Engineer: The target is a phosphate ABC transporter substrate-binding protein from Burkholderiales: MRTLLGFIFGVLLCGSAWAGDDIVVIAHPGITRLDLPTLQRLYTGRAVEVGGAPAEVVNAPPGTPSRQRFLSQVVQLDDGRYVAYWTVRRHVGRGVPPRELKTAAEIIAFVQATPGAIGYIPASELKPGLNVVLRP

The starting binder is a nanobody, numbered sequentially along its chain: QLQLVESGGGLVQAGGSMRLSCAASGSIPNYIMGWHRQAPGKQRELVAAIYKFFGFSDDSVKGRFTISRDNTKNTVYLQMNSLKVEDTAVYYCARVLVGRSGSTVYWGQGTQVTVSS

The two are predicted to dock like this:
Amino acid sequence: MRTLLGFIFGVLLCGSAWAGDDIVVIAHPGITRLDLPTLQRLYTGRAVEVGGAPAEVVNAPPGTPSRQRFLSQVVQLDDGRYVAYWTVRRHVGRGVPPRELKTAAEIIAFVQATPGAIGYIPASELKPGLNVVLRP
Amino acid sequence: QLQLVESGGGLVQAGGSMRLSCAASGSIPNYIMGWHRQAPGKQRELVAAIYKFFGFSDDSVKGRFTISRDNTKNTVYLQMNSLKVEDTAVYYCARVLVGRSGSTVYWGQGTQVTVSS
Repeated sequence: MRTLLGFIFGVLLCGSAWAGDDIVVIAHPGITRLDLPTLQRLYTGRAVEVGGAPAEVVNAPPGTPSRQRFLSQVVQLDDGRYVAYWTVRRHVGRGVPPRELKTAAEIIAFVQATPGAIGYIPASELKPGLNVVLRP
Repeated sequence: QLQLVESGGGLVQAGGSMRLSCAASGSIPNYIMGWHRQAPGKQRELVAAIYKFFGFSDDSVKGRFTISRDNTKNTVYLQMNSLKVEDTAVYYCARVLVGRSGSTVYWGQGTQVTVSS
């Protein structure tokens, strides 16, 4: 009885959201654990450093499931509001939006190669040796 | 075709408050709307800008001036508190369209704000 109910419940979750939609925030080695307020400041351009060293955050492209989840859970803005925020911030000369990298593999490669780099990927794309700084 | 009509300016004592309005005859929801000011002998400078739900104020007026808008009235506001003599200027409303090759700016006629000591 309970195993059949658990199977039906799992099917319903797959219809609404994938179990592999969870995201992890990764960073270049040497960056320690980050919290939501720090990530919010970084992704909105209100901070450009972590631990006194330059940081460089990157996004997935618009429409990417990991971007939608990251913005809602960490930045606490939907994509339309996030784009609008950066539209006015760039206009007033207070920075440019984080650059977009098309795939999790590109985000991983950038984060591993670039001091101060921070990005997010689906948890299903996590590989041994990546520096995970937040599991939202 | 587009008209931006500023109102609400005038004389105010230092420490006082004033609200400027900018009524637009054309669409504003998909544009950056801004307030600029030009003091005598100075360059025109950005005071505040708003796009959709997000407003920014320049650091020189941060905490004192707030930009807002009312889409039902097609109007943008600048709330000015704790006014100082150095805030004396002509204040201009602007509508900005950011394109691939640059921005297009439409200016209002301006409204004078004079802050007396």

Where does it sit?

Analyst: Mainly on a helical stretch of the target from Arg81 to Val92, with Arg94 in a loop beyond. The binder's CDR2 supplies much of the contact, helped by CDR1, CDR3 and the framework. Structures and outcomes alike are computed rather than measured, with each effect coming from a comparison of predicted interfaces.

Engineer: With the start as the reference, what does Ile32His do? This CDR1 isoleucine rests on the target's Thr87 and His91.

Analyst: The mutant is predicted to bind more weakly, and cannot be placed reliably. Histidine is probably too polar to replace that hydrophobic packing.

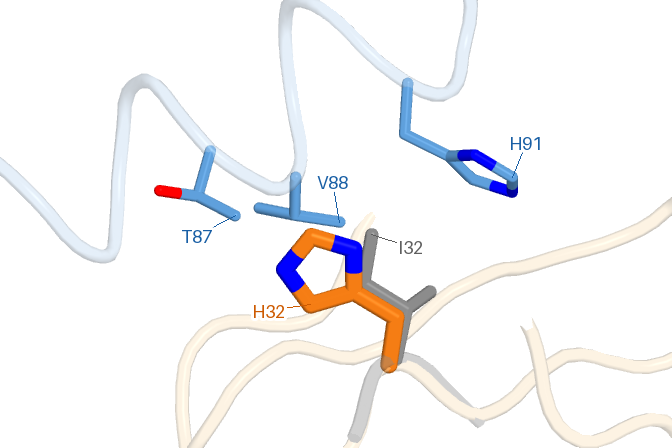
Ile32His, with the old side chain gray, the new one orange and target Thr87, Val88 and His91 blue. Each close-up shows one of several predicted models, with close polar atoms joined by dashes; the description keeps to bonds found in a majority of the models.

Engineer: In CDR2, Tyr51 touches target Ala84, Thr87 and Val88. What about Tyr51Thr?

Analyst: Weaker binding is predicted, with no dependable pose. Threonine may be too short to cover the surface beneath the ring.

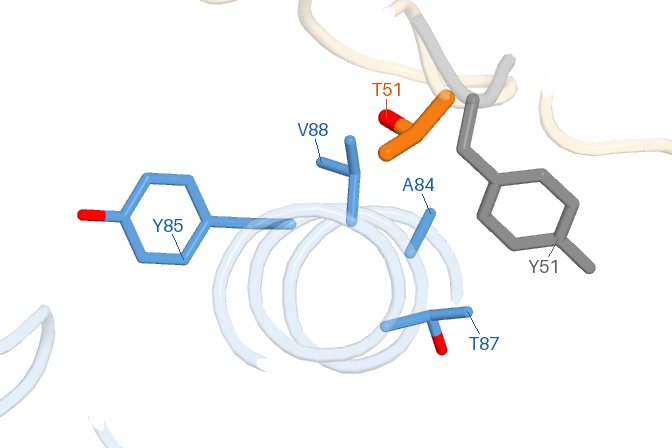
Tyr51Thr laid onto the reference pose, near target Ala84, Tyr85, Thr87 and Val88.

Engineer: And Tyr51Trp, against the same patch?

Analyst: It is also predicted to bind more weakly. Its placement is uncertain, but the double ring may be too bulky here.

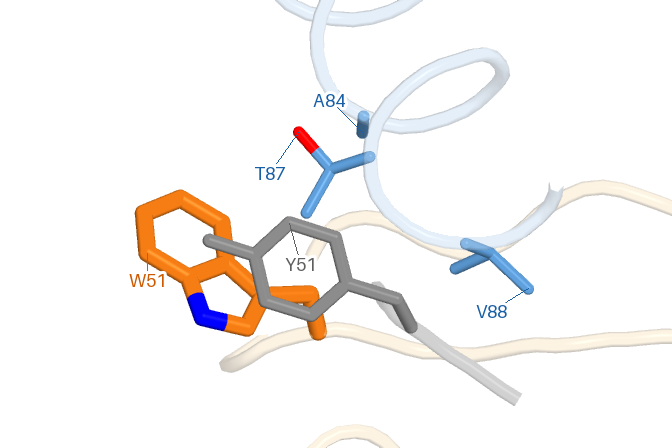
Tyr51Trp beside target Ala84, Thr87 and Val88.

Engineer: How does Ile32Asn fare, where isoleucine meets target Thr87 and His91?

Analyst: Predicted binding weakens, and no clear pose emerges. With histidine and asparagine both falling short, this position seems to prefer a nonpolar side chain.

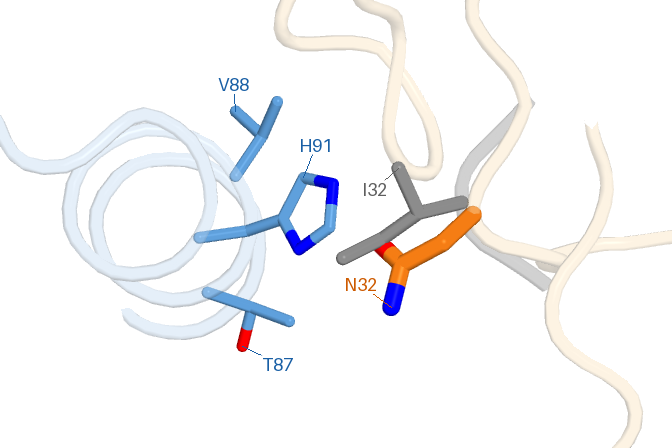
Ile32Asn laid onto the reference pose, near target Thr87, Val88 and His91.

Engineer: Tyr51Ile replaces the ring over target Ala84, Thr87 and Val88 with a branched hydrocarbon. What happens?

Analyst: This mutant is predicted to bind more weakly, with its position unresolved. Hydrophobicity alone is apparently insufficient, so shape may matter.

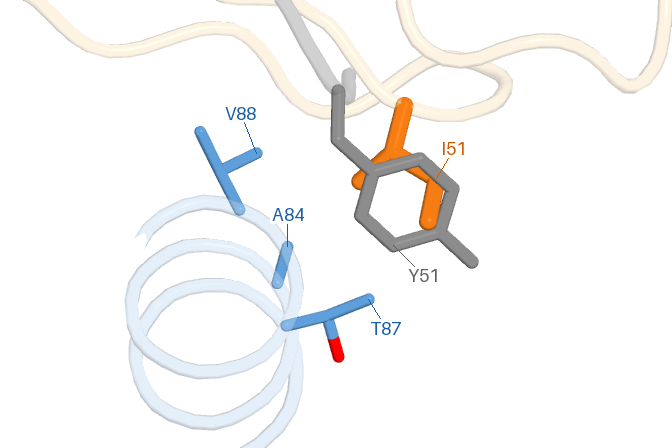
Tyr51Ile facing target Ala84, Thr87 and Val88.

Engineer: What about Tyr51Phe, removing only the hydroxyl at that patch?

Analyst: Predicted binding is about the same, so the start remains the reference. Phenylalanine keeps target Ala84 and Thr87, though not Val88. A single aromatic ring appears to count for more than the hydroxyl.

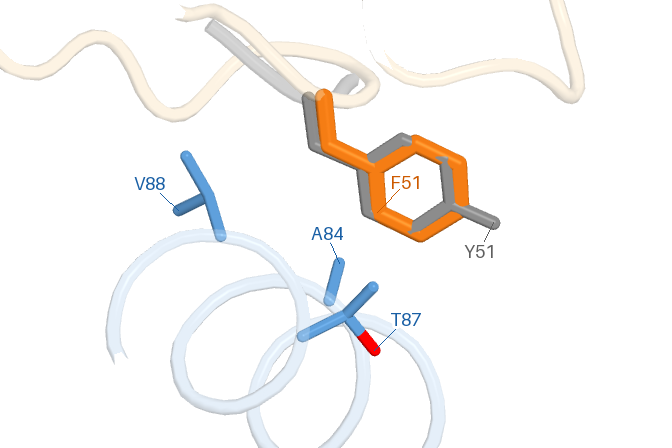
Tyr51Phe alongside target Ala84, Thr87 and Val88.

Engineer: Phe54 in CDR2 lies against target Arg81, Ala84 and Tyr85. What does Phe54Val do?

Analyst: It is predicted to bind about as tightly, and Phe54 stays. Valine loses Arg81 but still reaches Ala84 and Tyr85, which may be enough nonpolar contact in this pose.

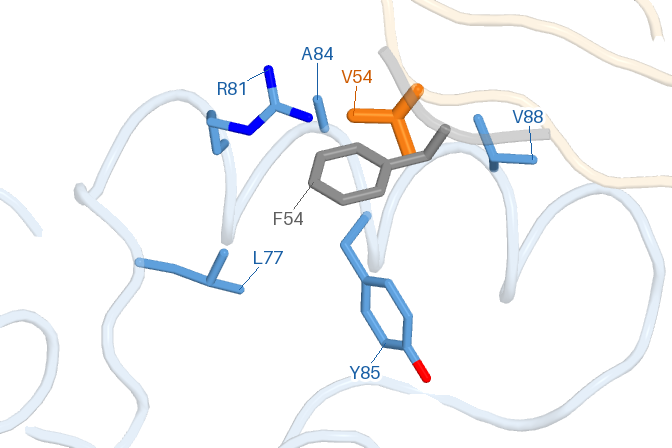
Phe54Val among target Leu77, Arg81, Ala84, Tyr85 and Val88.

Engineer: Its neighbor Phe53 leans on target Arg81. How about Phe53Asp?

Analyst: That mutant is predicted to bind more tightly and becomes the reference. Aspartate forms a salt bridge with Arg81, and an opposite charge probably suits the arginine better than a ring does. The gain comes even though binder Lys62 now lies near target Arg94, where both are positive.

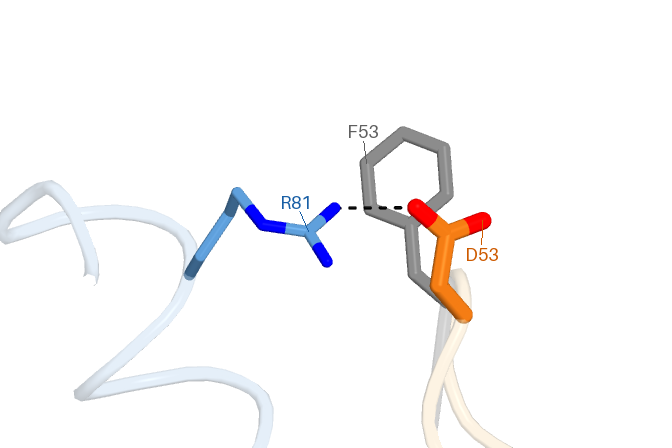
Phe53Asp next to target Arg81.

Engineer: In CDR3, Val96 contacts target His91. What follows from Val96Tyr?

Analyst: Much tighter binding is predicted, so Tyr96 joins Asp53 in the reference. The tyrosine reaches target Val88 as well as His91, and the pose shifts. Binder Ile32 trades His91 for Ala84 and Val88, framework Leu46 gains Val88, and binder Tyr51 leaves Thr87 and Val88. The larger ring plausibly fills space that valine leaves open, though its own contribution cannot be separated from that rearrangement.

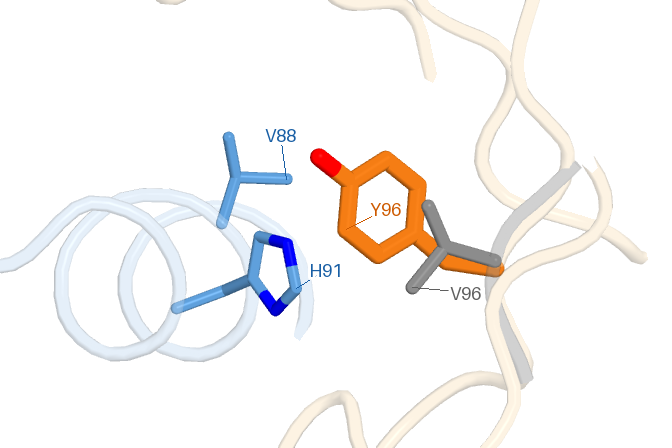
Val96Tyr near target Val88 and His91, with the old binder laid onto the new pose.

Engineer: Ser103, also in CDR3, has no consistent contact with the target. What about Ser103Val?

Analyst: The mutant is predicted to bind more tightly and takes over as the reference. Valine settles against target His91, while a hydrogen bond from the backbone of binder Gly99 to target Thr87 disappears. The added packing seems to outweigh that loss.

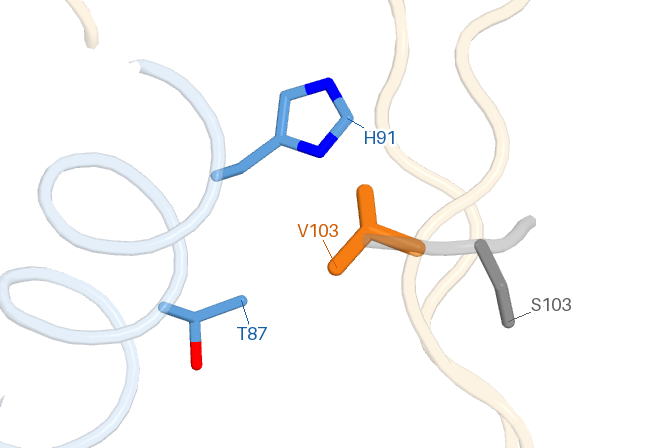
Ser103Val beside target Thr87 and His91.

Engineer: Phe56 in CDR2 now sits on target Tyr85 and Val88. What does Phe56Tyr do?

Analyst: It is predicted to bind far more weakly, and has no trustworthy pose. The added hydroxyl may be crowded, or buried without a hydrogen-bond partner, but there are no contacts to confirm either idea.

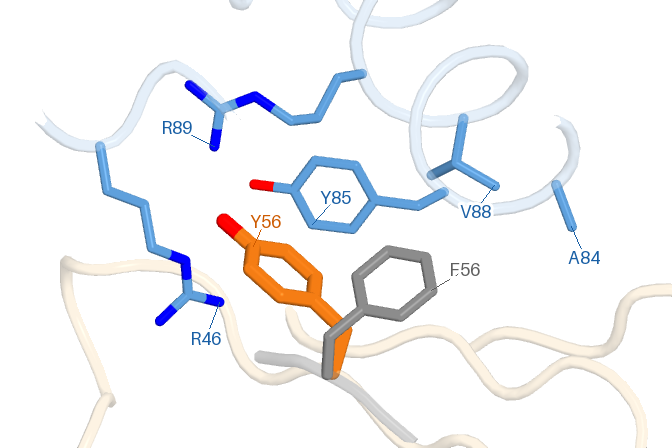
Phe56Tyr laid onto the reference pose, near target Arg46, Ala84, Tyr85, Val88 and Arg89.

Engineer: And Val103Asn, replacing the valine on target His91?

Analyst: Predicted binding is weaker, so Val103 stays. Asparagine finds no lasting partner on the target. The bond from binder Gly99 to target Thr87 returns, and binder Val98 picks up target Val83, but these apparently do not compensate. As with serine, a polar side chain seems poorly suited to packing against His91 from here.

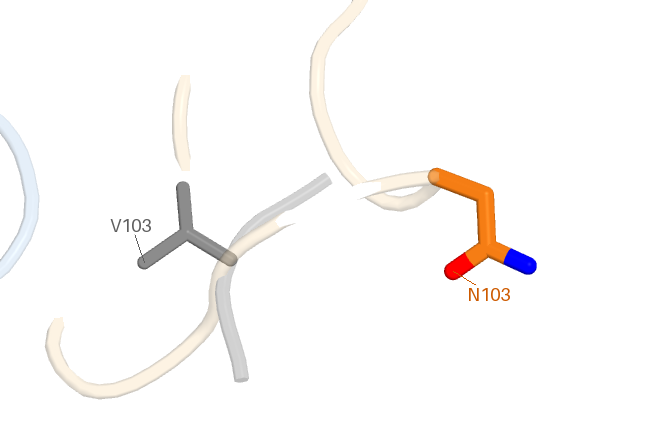
Val103Asn with the old binder laid onto the new pose and no target residue close enough to draw.

Engineer: Binder Phe54 now touches target Leu77, Arg81 and Tyr85. How does Phe54Asp compare?

Analyst: Far weaker binding is predicted. Aspartate keeps Leu77 and Arg81, even forming a salt bridge with the arginine, but loses Tyr85. Valine retains Tyr85 in the earlier pose, which suggests that nonpolar cover there is worth more than another charge pair.

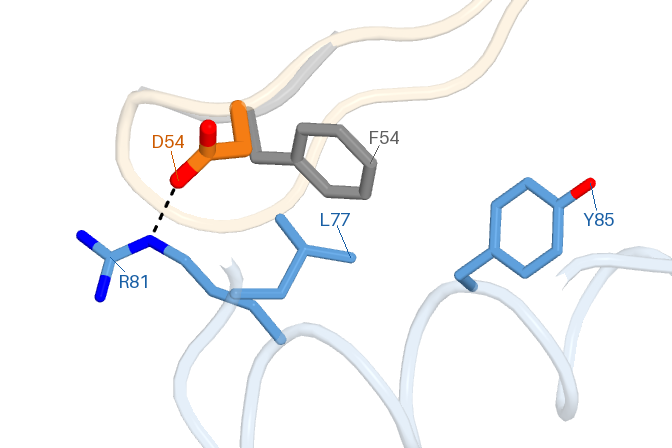
Phe54Asp facing target Leu77, Arg81 and Tyr85.

Engineer: In this reference, binder Tyr51 lies on target Gly80, Arg81 and Ala84. What does Tyr51Phe do here?

Analyst: Predicted binding is essentially unchanged, and Tyr51 stays. Phenylalanine keeps the same partners, so the hydroxyl looks dispensable in both poses.

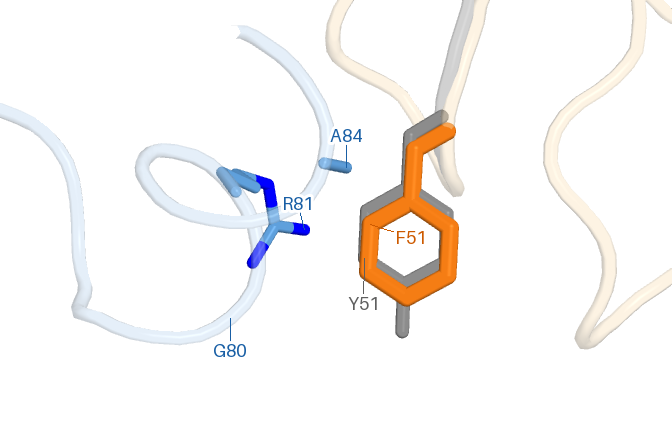
Tyr51Phe beside target Gly80, Arg81 and Ala84.

Engineer: What about Phe54Arg, where the ring meets target Leu77, Arg81 and Tyr85?

Analyst: The mutant is predicted to bind much more weakly, so the reference stands. No reliable pose results. Repulsion from target Arg81 may contribute, but since aspartate also fares poorly, the likelier common cause is a charge replacing nonpolar packing.

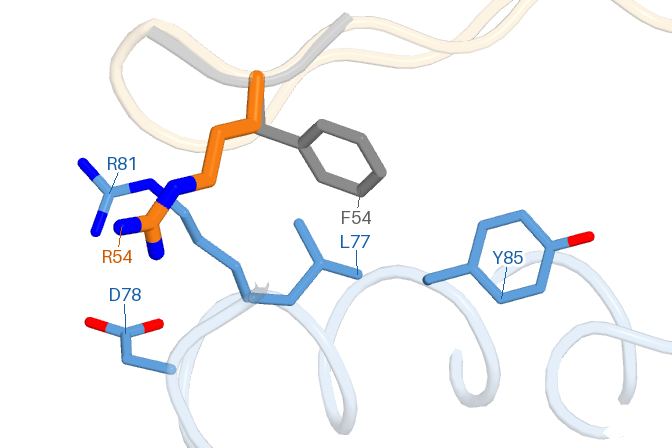
Phe54Arg laid onto the reference pose, near target Leu77, Asp78, Arg81 and Tyr85.

Engineer: Which design ranks highest overall?

Analyst: The one carrying the substitutions Phe53Asp, Val96Tyr and Ser103Val. It has a confidently modelled interface and is predicted to bind far more tightly than the start: QLQLVESGGGLVQAGGSMRLSCAASGSIPNYIMGWHRQAPGKQRELVAAIYKDFGFSDDSVKGRFTISRDNTKNTVYLQMNSLKVEDTAVYYCARYLVGRSGVTVYWGQGTQVTVSS

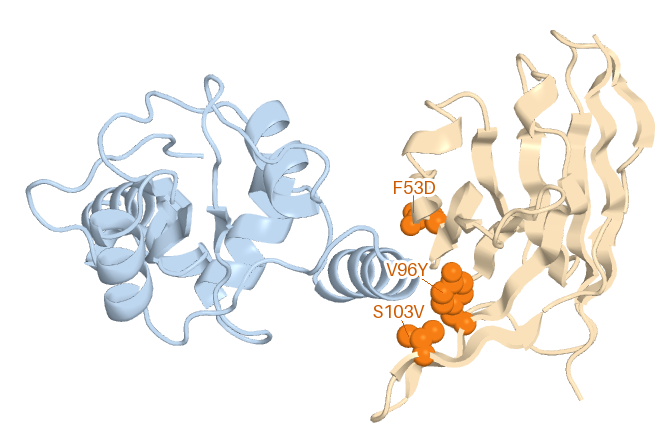
The whole complex, with the target pale blue, the binder pale orange and the side chains that differ from the start as orange spheres.

Engineer: What does this target want from a binder?

Analyst: The predictions favor nonpolar packing along the helical surface, with acidic partners for the arginines at either end. Binder Asp53 pairs with target Arg81, and binder Asp58 with target Arg94, although no mutant tests the latter. Between them, binder Ile32, Leu46, Phe56 and Tyr96 surround target Val88, while Tyr96, Val103 and Val105 in CDR3 cover target His91.

On the binder, they favor a large aromatic at 96, nonpolar side chains at 32 and 103, and phenylalanine at 56. Position 51 takes tyrosine or phenylalanine. Position 54 appears to need a hydrophobic group reaching target Tyr85, with valine matching phenylalanine in the starting design, the only place it is compared.

They disfavor polar replacements at 32 and 103, branched or bulkier side chains at 51, a hydroxyl on the ring at 56, and either charge at 54. Being near an arginine is not enough to justify an acid: aspartate pairs with target Arg81 from both 53 and 54, yet predicted binding tightens only at 53.